The target is a bacterial protein with a cro/C1-type helix-turn-helix domain, a fold commonly used to bind DNA. The site is a patch of helices and connecting loops where greasy side chains lie among charged ones.

Target sequence: MHISYKPLWHTLLERDMRKEDLRLAAGMTTNMIANMSKEGKHISMDTLARICETLNCEITDVIELVPDEPTSAGGKEHERTETKNKGKRN

Starting nanobody sequence: QVQLVESGGGLVQPGGSLRLSCAASGFSISYHLMSWVRQAPGEGFEWVSSILRNGRTYDGDSAKGRFTTSRDDAKNTLYLQMSNLQPEDTGVYYCATLAYSDYGGRYLSWGQGTQVTVSS

Backbone model:
């Protein structure tokens, strides 16, 4: 499992709000915003709390947990297999 | 209507001090996260510090140890006390908060800014 900030970008879009407005309102550097688009880079829990307070939203509106891709010796097909199993699992 | 008016900027020598004020109207600053932001000539905007609704402050790296953010809820005024000012602190200083647009979107609202100039 790894963290994705995709919910945050969707939340900003829903609110017609620019990333730069959030950055300044929540007290972030330009590097912090850029790092949220990079794998393995994460904001602090304090920053997460400030984003939630600034947007008056829940943690689930900012982050989500995403399954890791399997360690792969050669197949793009693993992504398709996962998406094709979406119906009736469990 | 949200309105913010910054004041207290000026020309100071290196090592000097200034106190900036931000008079707010149309809302109570105690119900909002308030921030100080600055822009140096030819640069982008830099976050300086924030004060939360509960009064806790967060400082950017440039502000730590030198600047103190406070507010007076009775006067609905935000303050930035700056000390040991250096030429790199030169810029326009804004106070800012999130507001709602007419269509329900969120945007950063700020005032005209106040100029701080530290002569080298």
């Amino acid at each position: 499992m790894h963290i994705s900030y995709k919910p945050l970008w969707h939340t900003l879009l829903e609110r017609d709000m620019r990333k730069e407005d959030l950055r300044l309102a929540a007290g972030m550097t330009t590097n912090m915003i850029a790092n949220m688009s990079k794998e393995g880079k994460h904001i602090s829990m304090d920053t997460l709390a400030r984003i939630c307070e600034t947007l008056n939203c829940e943690i689930t509106d900012v982050i989500e947990l995403v399954p890791d891709e399997p360690t792969s010796a050669g197949g793009k097909e693993h992504e398709r297999t996962e998406t094709k199993n979406k119906g009736k699992r469990n | 209507q949200v309105q913010l008016v910054e004041s207290g900027g000026g020309l100071v020598q290196p090592g000097g001090s200034l106190r900036l004020s931000c008079a707010a109207s149309g809302f109570s600053i105690s119900y909002h996260l308030m921030s100080w932001v600055r822009q140096a000539p030819g640069e982008g905007f830099e976050w300086v510090s924030s004060i939360l609704r509960n009064g806790r402050t967060y400082d950017g790296d440039s502000a730590k140890g030198r600047f103190t953010t406070s507010r007076d809820d009775a006067k609905n005024t935000l303050y930035l006390q700056m000390s040991n000012l250096q030429p790199e602190d030169t810029g326009v200083y804004y106070c800012a908060t999130l507001a709602y647009s007419d269509y329900g979107g969120r945007y950063l609202s700020w005032g005209q800014g106040t100029q701080v100039t530290v002569s080298s």

Numbering runs sequentially along each chain, without an antibody numbering scheme. Every structure here is modelled, and every effect on binding comes from a computed interface score rather than an experiment.

The starting design is our first baseline, the best design so far. In the model, its framework residues Val37, Phe45 and Trp110 gather around the target's Leu24, while its CDR loops reach toward Arg15, Met17, Arg50 and Glu53.

The first mutant changes Leu98 to Arg and Leu108 to Arg, both in CDR3. Leu98 rests against the target's Met17 and Ala25, and Leu108 against Asp21, Leu24 and Ala25. The pair is predicted to be deleterious. No reliable binding pose emerges, perhaps because long, charged side chains fit this largely nonpolar patch poorly.

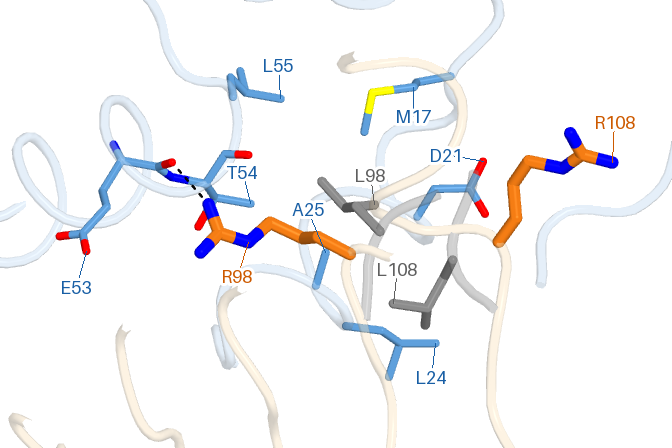
Leu98 to Arg and Leu108 to Arg, with old side chains gray, new ones orange, and target residues including Met17, Asp21 and Leu24 blue. The close-ups each come from a single predicted structure, whose polar contacts are dashed; the discussion ignores those that don't recur across predictions.

Next comes Leu108 to Asp alone, at that same contact with Asp21, Leu24 and Ala25. It underperforms in silico, and its placement is uncertain. Aspartate would remove greasy surface and bring a negative charge near the target's Asp21.

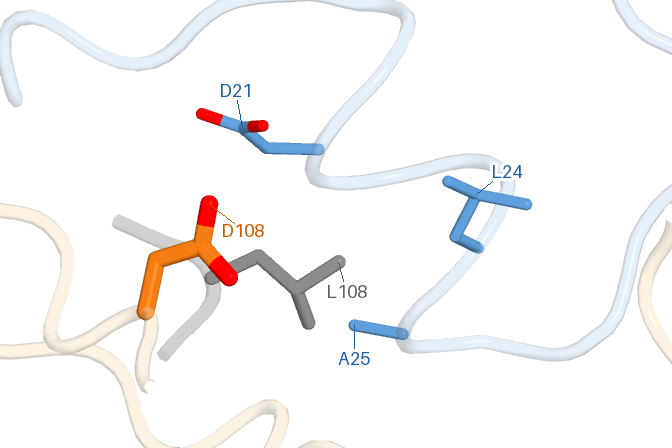
Leu108 to Asp on the baseline pose, beside target Asp21, Leu24 and Ala25.

Leu108 to Tyr offers those target residues an aromatic ring. This mutant ranks lower, again without a dependable pose. The ring may be too bulky for the space.

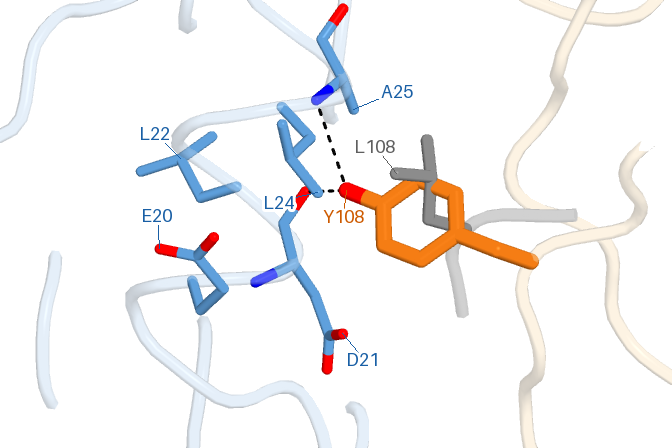
Leu108 to Tyr near target Asp21, Leu24 and Ala25.

Leu33 to Phe enlarges a CDR1 residue that grazes the target's Ala25 and Thr54, while Leu98 to Val shortens the side chain against Met17 and Ala25. The combination is inferior by the score. It yields no trustworthy complex, and either mutation could be responsible.

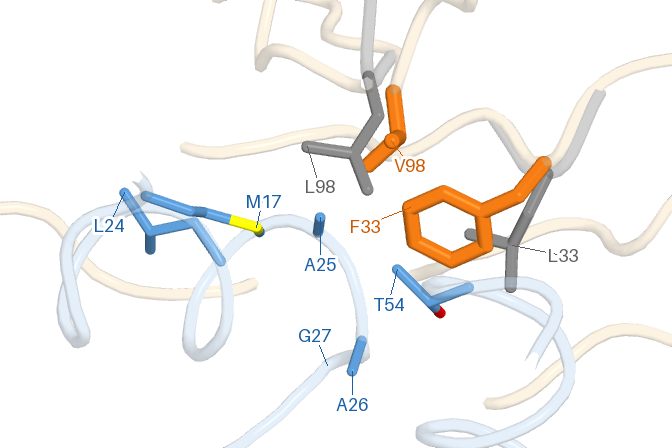
Leu33 to Phe and Leu98 to Val on the baseline pose, near target Met17, Ala25 and Thr54.

Leu108 to Phe puts a ring without a hydroxyl into leucine's place by the target's Leu24. It is predicted to be deleterious and leaves the pose unresolved. Since charged and aromatic replacements both lose ground, leucine's size and shape probably matter along with its greasiness.

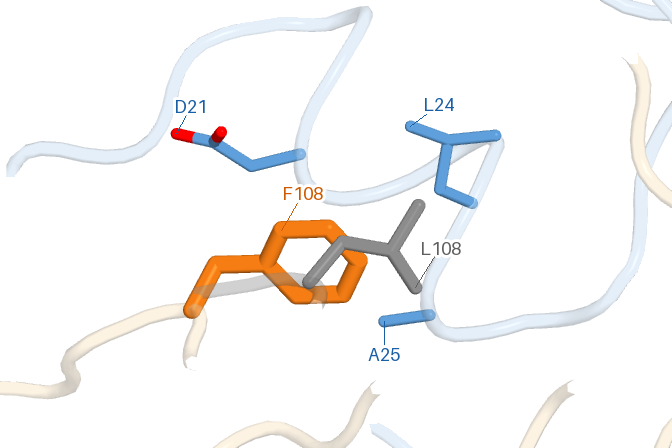
Leu108 to Phe beside target Asp21, Leu24 and Ala25.

Leu33 to Tyr and Leu98 to Phe place rings where the two leucines flank the target's Ala25. The mutant underperforms in silico. With no convincing pose to inspect, crowding is only a plausible explanation.

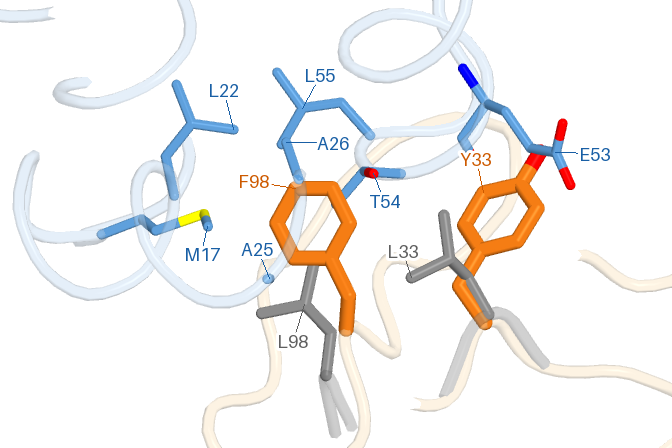
Leu33 to Tyr and Leu98 to Phe on the baseline pose, near target Met17, Ala25 and Thr54.

Ala99 to Leu alters a CDR3 position with no lasting target contact. The predicted effect is neutral, so the baseline stays. Leu99 also stays clear of the target. Elsewhere, the binder's Ser35, Trp47 and Tyr58 gain contacts while its Arg106 loses a backbone hydrogen bond to Arg15, changes that may offset each other.

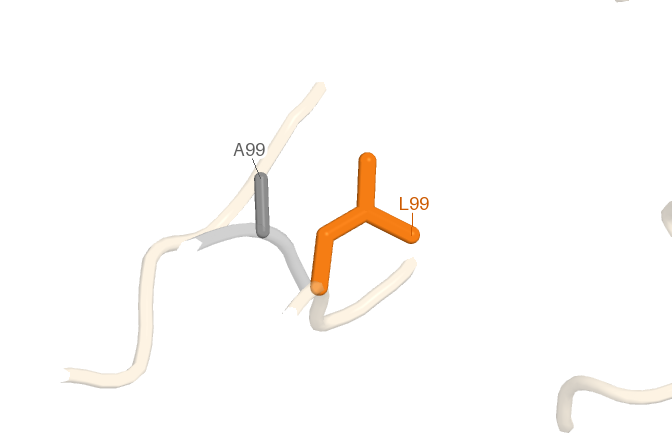
Ala99 to Leu, with no target residue close enough to draw.

In CDR2, Ser50 to Asn changes a residue that brushes the target's Ala25, and Arg53 to Phe replaces one that forms a salt bridge with Glu53. Together they rank lower. The model cannot place this mutant confidently, which could reflect the lost positive charge, the larger residue at 50, or both.

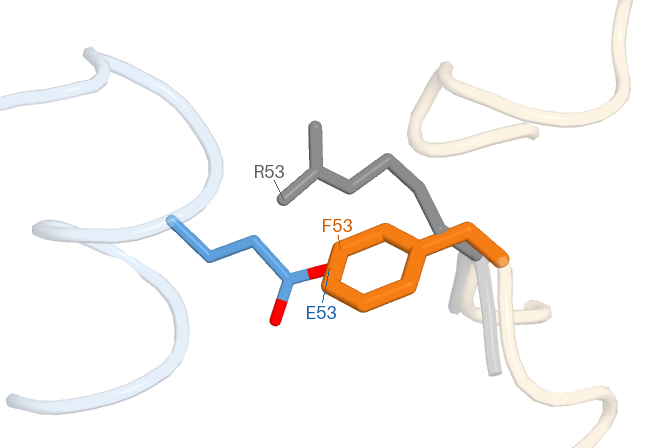
Arg53 to Phe on the baseline pose, beside target Glu53.

Tyr58 to Phe removes the hydroxyl from a CDR2 ring lying against the target's Arg50. The score is about level, and tyrosine stays. Phenylalanine keeps the Arg50 contact, and the binder's Arg53 engages Glu53 more closely. The hydroxyl seems dispensable in this baseline.

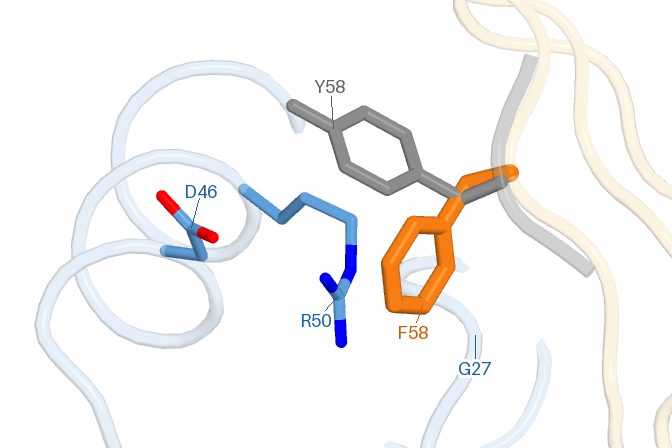
Tyr58 to Phe near target Asp46 and Arg50.

Leu33 to Phe returns, now with Tyr107 to Phe in CDR3. The old residues only skim the target, Leu33 at Ala25 and Thr54 and Tyr107 at Asp21. This mutant is inferior by the score and has no reliable pose. Every mutant with a ring at 33 has lost ground, suggesting limited room, though none isolates that mutation.

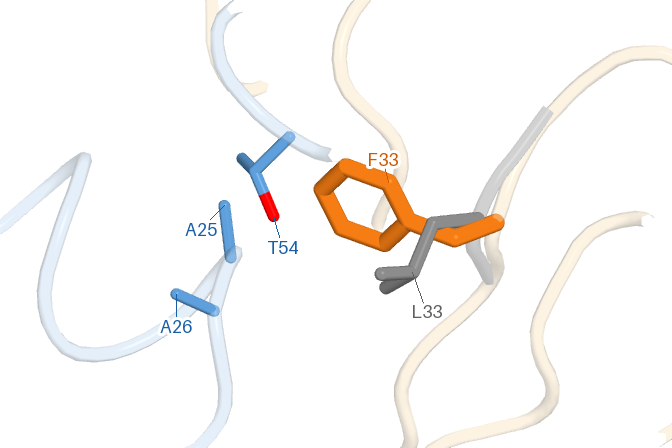
Leu33 to Phe on the baseline pose, near target Ala25, Ala26 and Thr54.

Tyr100 to Ile changes another CDR3 residue without a consistent target contact. It outperforms in silico and becomes the baseline. Ile100 makes no steady contact either, but the binder's Arg53 gains packing and a backbone hydrogen bond with Glu53, and Tyr58 reaches Asp46. Similar gains appeared in neutral mutants, so the contacts do not explain the improvement.

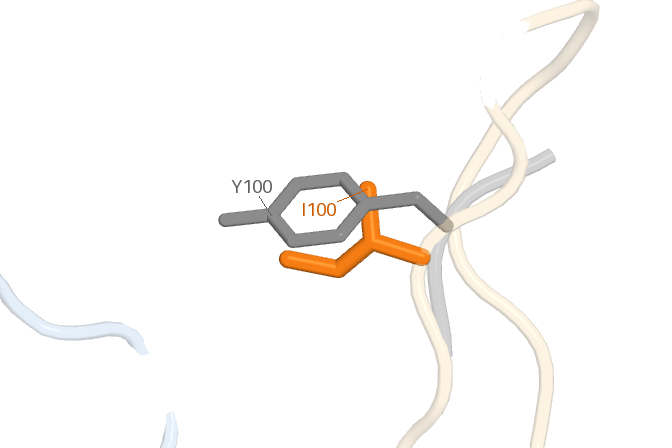
Tyr100 to Ile, with no target residue within drawing range.

Gly105 to Pro affects the stretch of CDR3 that passes lightly over the target's Arg15 and Asp16. It ranks lower, and the pose becomes uncertain. Proline may forbid a backbone shape that flexible glycine allows.

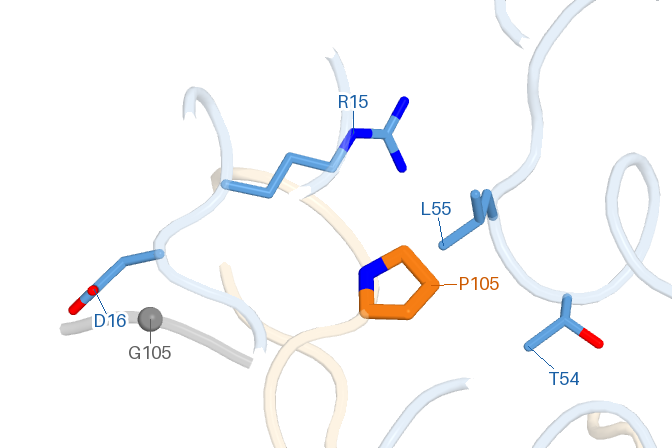
Gly105 to Pro on the baseline pose, near target Arg15 and Asp16.

Leu98 to Val is now paired with Arg106 to Ala. In this baseline, Leu98 touches the target's Met17, Ala25 and Thr54, and Arg106 lies against Met17 and the like-charged Arg15. The pair is predicted to be beneficial and is carried forward. Val98 retains Met17 and Thr54, while Ala106 keeps both neighbors and makes a backbone hydrogen bond with Arg15. The binder's Leu33 also gains contact with Glu53, and Tyr58 hydrogen-bonds to Asp46. Relief of charge repulsion is a likely contributor, although the two mutations cannot be separated.

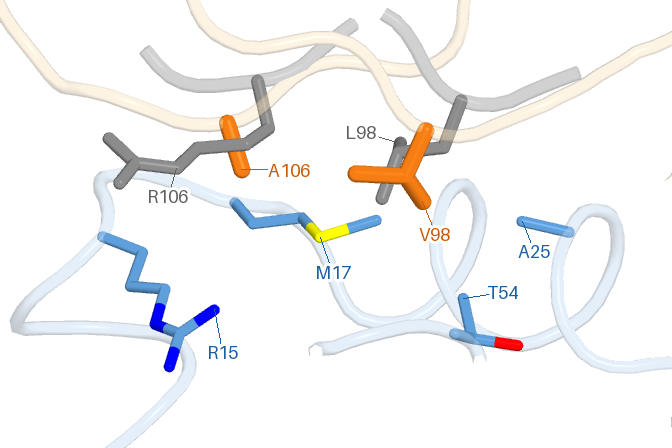
Leu98 to Val and Arg106 to Ala near target Arg15, Met17, Ala25 and Thr54.

Leu33 to Ala trims a side chain that now leans on the target's Arg50 and Glu53, and Val98 to Ile enlarges the one against Met17 and Thr54. This mutant ranks far lower. Ala33 merely grazes Thr54, and Ile98 trades Thr54 for Ala25. Despite a new hydrogen bond from Ser35, the binder's Trp47, Leu52 and Arg53 all lose contacts. Leu33 may brace this side of the interface, though Ile98 could share the blame.

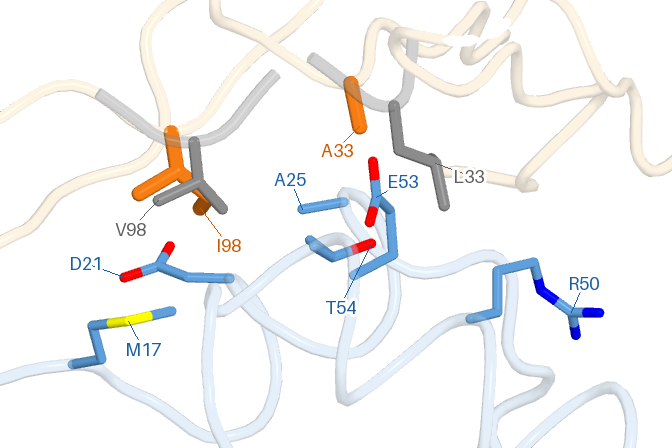
Leu33 to Ala and Val98 to Ile near target Met17, Ala25, Arg50, Glu53 and Thr54.

Leu52 to Met changes a CDR2 residue nestled against the target's Arg50 and Glu53. It is superior by the score and joins the baseline. Met52 keeps both contacts and adds Ala49, probably because its longer, flexible chain reaches farther along the helix.

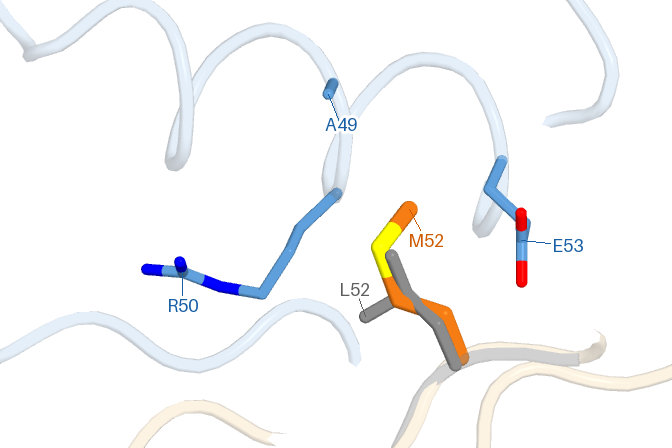
Leu52 to Met against target Ala49, Arg50 and Glu53.

Arg53 to Lys comes with Ala99 to Ile. The binder's Arg53 holds the target's Glu53 through a salt bridge, packing and a backbone hydrogen bond, while Ala99 has no stable contact. The mutant outperforms in silico, and both mutations are kept. Lys53 preserves the packing and hydrogen bond but lacks the salt bridge, Ile99 stays off the target, and Ala106 loses Met17. These contacts leave the gain unexplained.

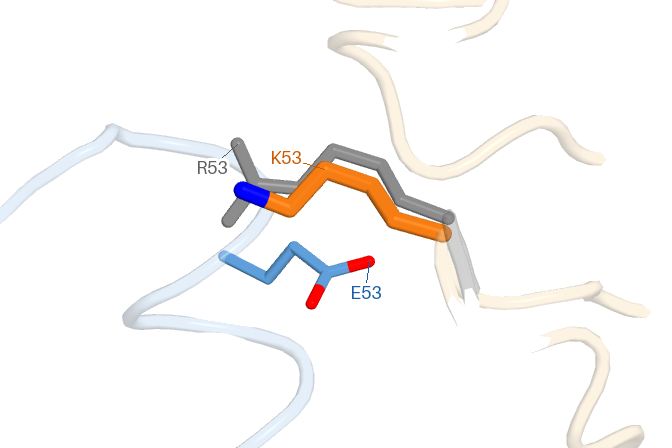
Arg53 to Lys beside target Glu53.

That mutant is the best design overall, carrying Leu52 to Met, Arg53 to Lys, Leu98 to Val, Ala99 to Ile, Tyr100 to Ile and Arg106 to Ala. It ranks far higher than the start, with a confidently predicted interface.

Final nanobody sequence: QVQLVESGGGLVQPGGSLRLSCAASGFSISYHLMSWVRQAPGEGFEWVSSIMKNGRTYDGDSAKGRFTTSRDDAKNTLYLQMSNLQPEDTGVYYCATVIISDYGGAYLSWGQGTQVTVSS

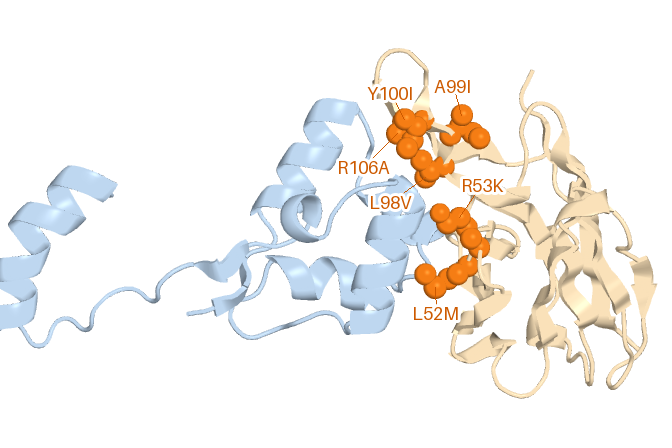
The final complex, with the target pale blue, the binder pale orange and mutated side chains as orange spheres.

For this target, the predictions favor a nonpolar cradle around Leu24, built from the binder's Val37, Phe45, Trp110 and Leu108, with Trp47 covering the target's Gly27 and Met28. Along the target's Asp46 to Glu53 stretch, they favor leucine at binder position 33, methionine at 52, an aromatic ring at 58 and a long, positive side chain at 53, where a salt bridge appears optional. Near the target's Arg15 and Met17, they favor compact Val98 and uncharged Ala106 as a pair. Isoleucine at 100, and possibly at 99, seems to help indirectly.

The predictions argue against charges or rings at 108 and proline at 105. Less certainly, since these come from paired mutations, they also disfavor rings or alanine at 33, bulky residues at 98, and a positive charge facing the target's Arg15.